Engineer: The target is a gpL-like phage tail sheath protein from Micrococcaceae, possibly just one domain of it.

Its sequence: MTEPGGFEQDGAALVDALNLTVLAVHGVSELFPPRSVAHSAADQLAAAIRGDEAPKLRTVLIEEYDGGVKVTARIGVEVAAKTPEVVTAVASAIRTFMASEIDEKVHCVASVQAVSIQ

The starting 73-residue minibinder: HKHHNFVLFTIEESPKGTRSFTIMANSLELFFYLYLQVKELIKGQRYREDFKRLKGGIFEIRIRVKKKPKKKQ

Backbone model:
């Protein structure tokens, strides 16, 4: 029998471990503060351009829902790296981490966003 | 003259094997550059595209990649 997931009761440690996991992926230069996926992508982009965000920790966001969890990460990508490959690798790393460290029965959706403003 | 070019690139991946890419940019050059990279990444896979023009001169495309048919068990 598998215990209920520890992520409900120790979210800070889980988030710290996920942050390290994301930052370890080749091509990731940094984490940005997360945004809930409830906002449209256009609204997120407009807010980033305006600089209207309140200061927040540079960390992943874990959201629980009825069928599992969603992990959201906003990342910076190194100049020489190919963004689609990096974000895909980050998404895979998040899902692998959740399956191995928490419970492979937990349904995990990974949402990874790369941000570039020039 | 305070205009900045930007890109947001998102992947969403579910455990059932569906994968969704979203590209948003206010520059057609940046948009198309990333679009071609996604097309190379998913070469040979079935997918659907949904292109939109959003407010503020932003281009958006969503690319939903279908899981390949597979017999299991």
């Amino acid at each position: 029998m598998t215990e209920p997931g520890g992520f409900e009761q120790d979210g800070a440690a889980l988030v710290d471990a996920l942050n390290l996991t994301v930052l370890a992926v080749h091509g990731v230069s940094e984490l940005f503060p997360p945004r809930s996926v409830a906002h449209s992508a256009a609204d997120q982009l407009a807010a980033a351009i305006r600089g209207d965000e309140a200061p927040k920790l540079r960390t992943v966001l874990i959201e629980e829902y009825d069928g599992g969890v969603k992990v959201t990460a906003r990342i910076g990508v190194e100049v020489a790296a190919k963004t689609p490959e990096v974000v895909t690798a980050v998404a895979s790393a998040i899902r692998t981490f959740m399956a191995s460290e928490i419970d492979e029965k937990v349904h995990c959706v990974a949402s990874v966003q790369a941000v570039s403003i020039q | 003259h305070k205009h900045h070019n930007f890109v947001l690139f998102t992947i969403e991946e579910s455990p059932k094997g569906t994968r969704s890419f979203t590209i948003m940019a206010n520059s057609l050059e940046l948009f198309f550059y990333l679009y071609l990279q996604v097309k190379e990444l998913i070469k040979g896979q079935r997918y659907r595209e949904d292109f939109k023009r959003l407010k503020g001169g932003i281009f958006e495309i969503r690319i939903r990649v279908k899981k390949k048919p597979k017999k299991k068990q």

Where is the site?

Analyst: It centres on the target strand from H107 to Q118 and the neighbouring helix from T83 to R95. The binder's first strand pairs with that strand, and its helix rests against target P84. All structures and outcomes here are computed predictions, not measurements. Each trial mutates the reference, meaning the best design so far.

Engineer: Should I expect L30→I, in the binder's helix, to boost binding?

Analyst: No, expect no change. Neither of these similar hydrophobic side chains makes steady contact with the target. The reference stays.

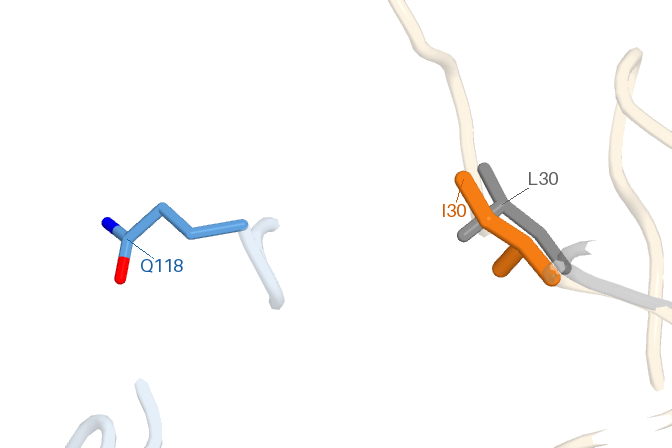
L30→I with target Q118; close-ups show the old side chain in gray, the new in orange and target residues in blue. These views use one predicted model apiece and draw its polar contacts as dashes; some don't hold up in repeat predictions, and the text doesn't count them.

Engineer: Would P15→R, in the loop after the first strand, raise or lower predicted binding?

Analyst: Lower it, most likely. Proline lies against target R95 and H107, whereas the arginine variant has no reliable placement. Losing proline's rigidity or adding positive charge near R95 could be responsible.

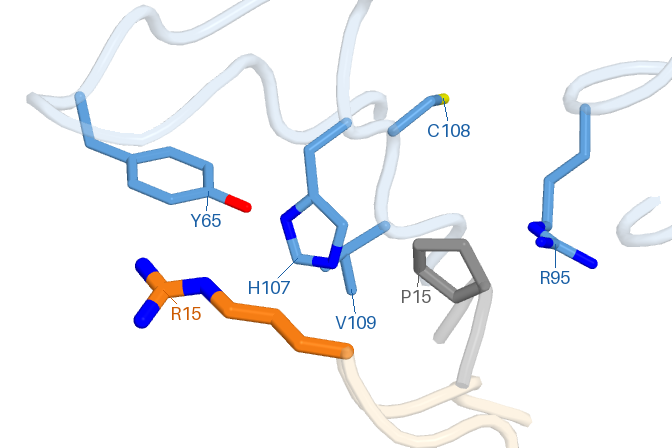
P15→R laid onto the earlier design's pose, with target R95, H107 and V109.

Engineer: Is the predicted effect of M24→W, in the second strand, positive, negative or null?

Analyst: Null. Methionine has no steady contact here, and the larger tryptophan reaches target A41. That extra touch apparently adds little, so methionine stays.

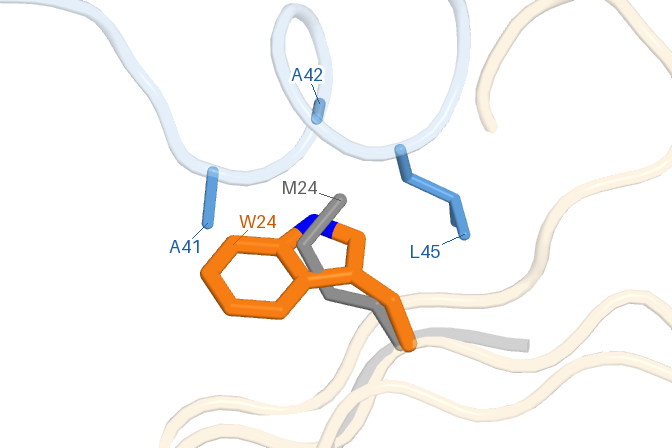
M24→W with target A41, A42 and L45.

Engineer: Is R19→A, in the same strand, expected to keep, gain or lose binding?

Analyst: It likely keeps it. Arginine only grazes target T88, and alanine gives up that contact, so the long charged side chain seems dispensable. The reference is unchanged.

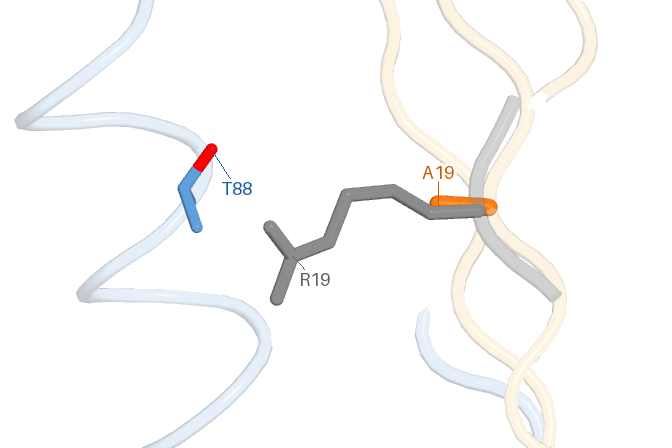
R19→A with target T88.

Engineer: How would R19→F change engagement with the target?

Analyst: It is predicted to weaken it, leaving the binder's position uncertain. Since alanine is tolerated, the likely trouble is the added ring rather than the lost brush with T88.

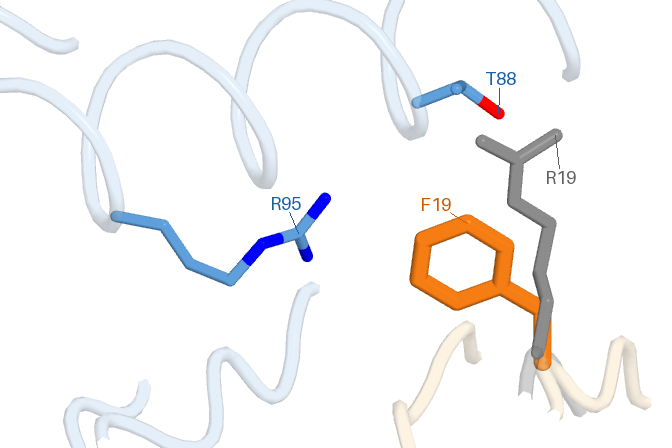
R19→F with target T88 and R95.

Engineer: Should I expect E12→F, in the first strand, to boost binding?

Analyst: No, expect a decline. Glutamate forms a salt bridge with target K70 and leans on V109. Phenylalanine cannot pair charges with lysine, which may be why no convincing complex emerges.

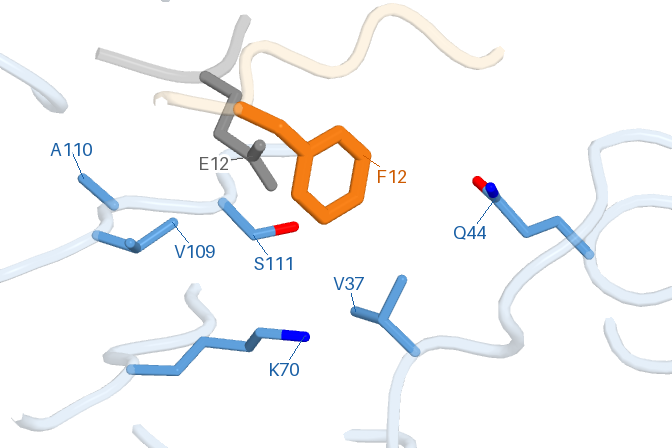
E12→F with target K70, V109 and nearby residues.

Engineer: Would P15→V raise or lower predicted binding?

Analyst: Lower it, most likely. Proline's fit against target R95 and H107 gives way to an uncertain arrangement. Valine is uncharged, so charge cannot explain both results here; proline's shape or backbone restraint probably matters.

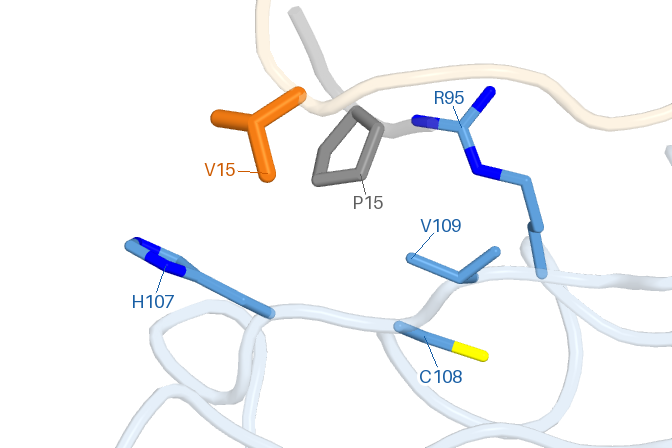
P15→V with target R95, H107, C108 and V109.

Engineer: What is the predicted effect of L8→K, in the first strand, on affinity?

Analyst: Negative. Leucine covers target Q113 and V115, while the lysine variant finds no dependable pose. Partly burying a charge beside valine is a plausible cost.

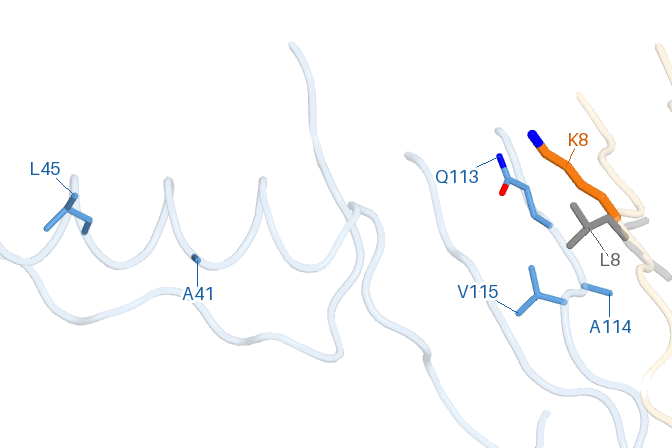
L8→K with target A41, L45, Q113 and V115.

Engineer: Does H4→Y, in the N-terminal loop, keep, gain or lose predicted binding?

Analyst: It likely keeps it. Histidine hydrogen-bonds to the backbone of target Q118, and tyrosine rests on I117 instead. The exchange looks even, and histidine stays.

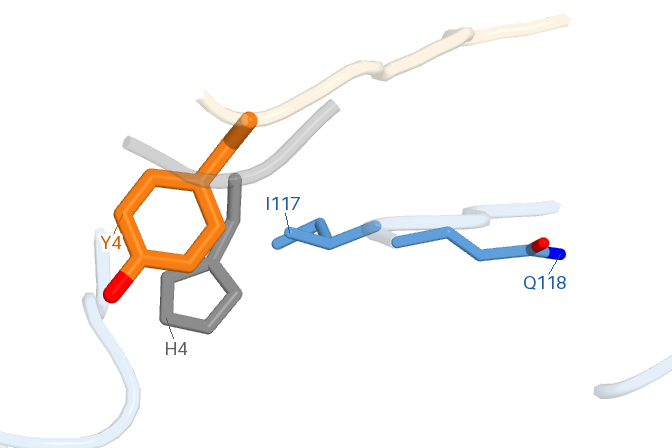
H4→Y with target I117 and Q118.

Engineer: How would L41→N, in the binder's helix, change engagement?

Analyst: It is expected to weaken it. Leucine sits on target P84, and with asparagine the binder has no well-defined placement. A small polar amide is probably a poor cover for proline's nonpolar ring.

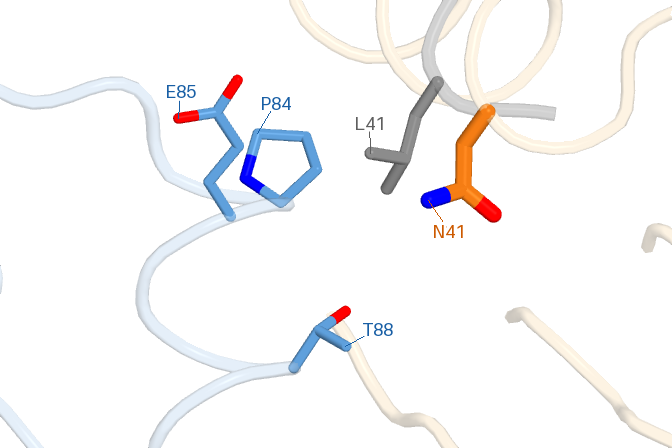
L41→N with target P84, E85 and T88.

Engineer: Should I expect R19→L to boost binding?

Analyst: No, expect a decline. The light contact with target T88 gives way to an uncertain pose, as with phenylalanine. This position seems to accept a small or flexible polar side chain but not hydrophobic bulk, though the contacts do not show why.

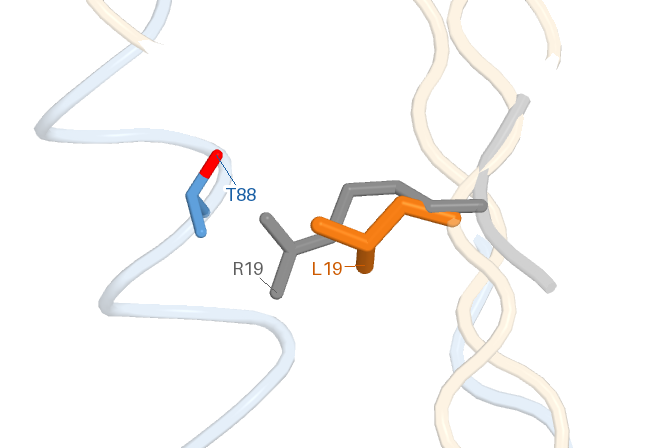
R19→L with target T88.

Engineer: Would L41→F raise or lower predicted binding?

Analyst: Raise it, most likely. Leucine reaches only target P84, whereas phenylalanine spreads across P84, E85 and T88. Binder Q37 also gains a hydrogen bond to the backbone of target T83. The broad ring appears to cover this helix surface better, and the variant becomes the reference.

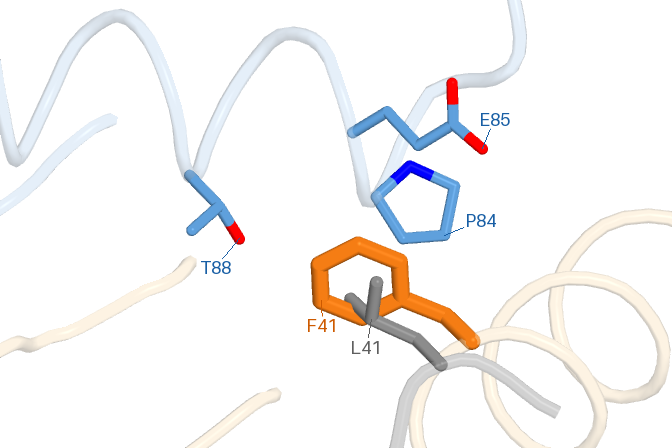
L41→F with target P84, E85 and T88.

Engineer: What is the predicted effect of F41→Y on affinity?

Analyst: Negative. Tyrosine touches the same target residues, P84, E85 and T88, but binder V38 loses its contact with P84. The added hydroxyl may nudge the binder's helix away, so phenylalanine stays.

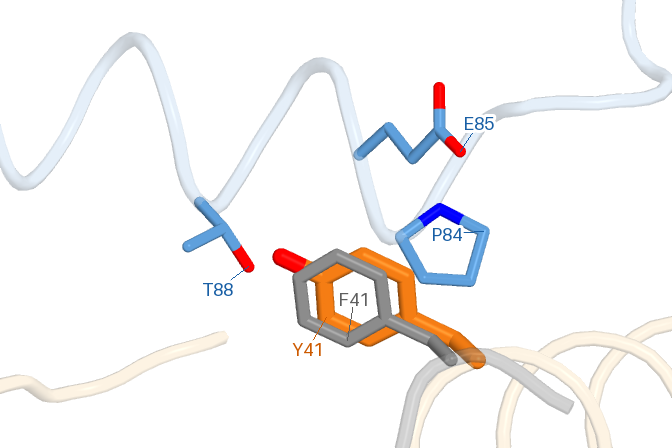
F41→Y with target P84, E85 and T88.

Engineer: Is I11→Q, in the first strand, expected to keep, gain or lose binding?

Analyst: It likely keeps it. Isoleucine touches target V87, T88 and V112; glutamine retains the V87 contact and the backbone bond to V112. Binder E12 also loses contact with V109, and E13 its backbone bond to A110, while Q37 picks up target K82. The contacts do not fully explain this tolerance. Isoleucine stays.

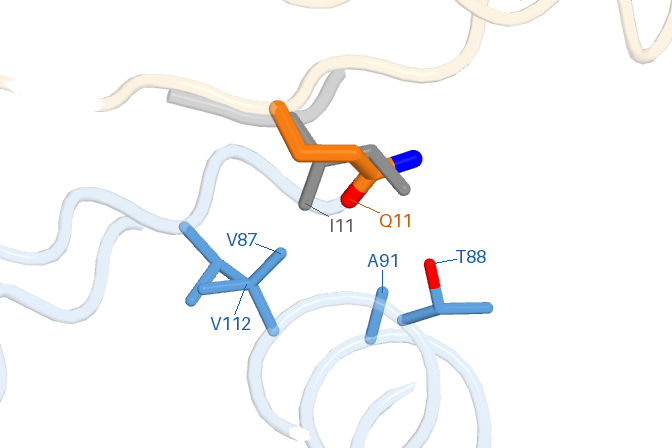
I11→Q with target V87, T88, A91 and V112.

Engineer: How would I58→L, in the fourth strand, change engagement?

Analyst: It is predicted to leave it unchanged. Isoleucine touches target L45 in the current reference and leucine does not, which suggests a peripheral contact. The mutation is not carried forward.

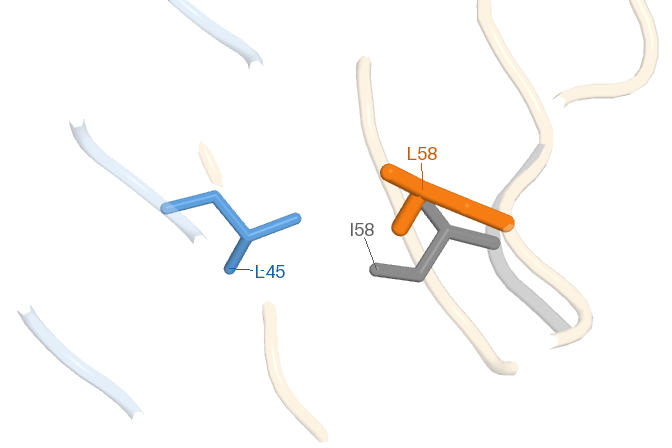
I58→L with target L45.

Engineer: Should I expect E13→I, in the first strand, to boost binding?

Analyst: Yes, a boost is likely. Both residues lie against target A91 and R95 and bond to the backbone of A110. The starting design's salt bridge from E13 to R95 is already absent in the reference. Isoleucine favors strands and plausibly suits alanine and the nonpolar stem of arginine. Binder P15 also gains a backbone hydrogen bond to R95 and contact with V109. This becomes the reference, carrying F41 along.

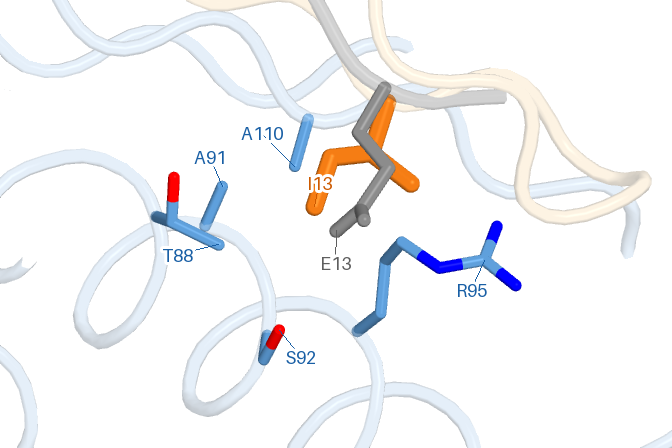
E13→I with target A91, R95, A110 and nearby residues.

Engineer: Would F9→L, also in the first strand, raise or lower predicted binding?

Analyst: Raise it, most likely, and by a large margin. Leucine keeps phenylalanine's contacts with target T83 and P84 and its backbone bond to A114, and adds V87. Binder H4 meets target I117, while binder N5 and V7 pair with the backbones of Q118 and S116. That pairing and the V87 contact are present at the start but missing from the reference, so the smaller side chain may let the strand settle back into place. The mutation is kept.

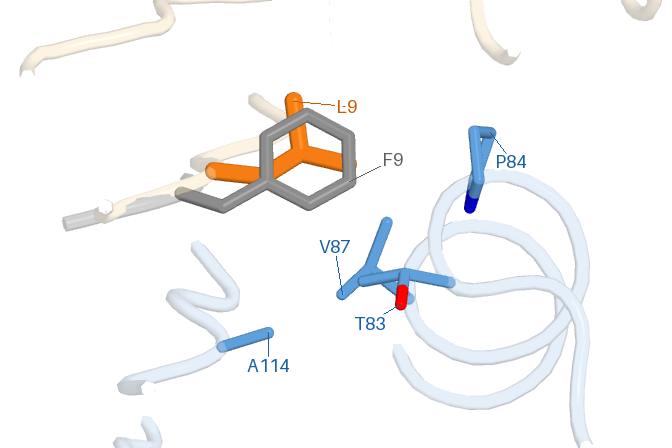
F9→L with target T83, P84, V87 and A114.

Engineer: Which design is best overall?

Analyst: The one combining L41→F, E13→I and F9→L. Its interface is confidently modelled, and its predicted binding is far better than the starting design's.

Its sequence: HKHHNFVLLTIEISPKGTRSFTIMANSLELFFYLYLQVKEFIKGQRYREDFKRLKGGIFEIRIRVKKKPKKKQ

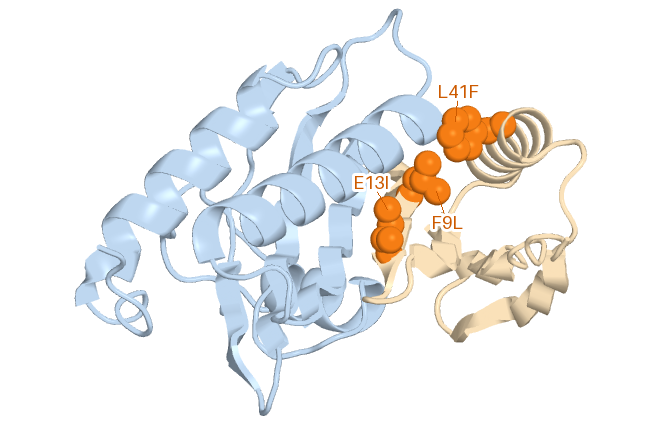
The whole final complex, with the target pale blue, the binder pale orange and side chains that differ from the start as orange spheres.

Engineer: What does this target want from a binder?

Analyst: The predictions favor a strand that pairs, through binder positions 5 to 13, with the target backbone from Q118 to A110. Along it, they favor leucine at 8 against target V115, leucine rather than phenylalanine at 9 against T83, P84 and V87, glutamate at 12 for K70, and isoleucine at 13 against A91 and R95. Proline at 15 suits the surface by H107, and phenylalanine at 41 covers P84, E85 and T88.

They disfavor lysine at binder position 8, phenylalanine at 12, arginine or valine at 15, hydrophobic bulk at 19, and asparagine or tyrosine at 41. Positions 4, 11, 24, 30 and 58 tolerate the mutations tried, without a predicted gain.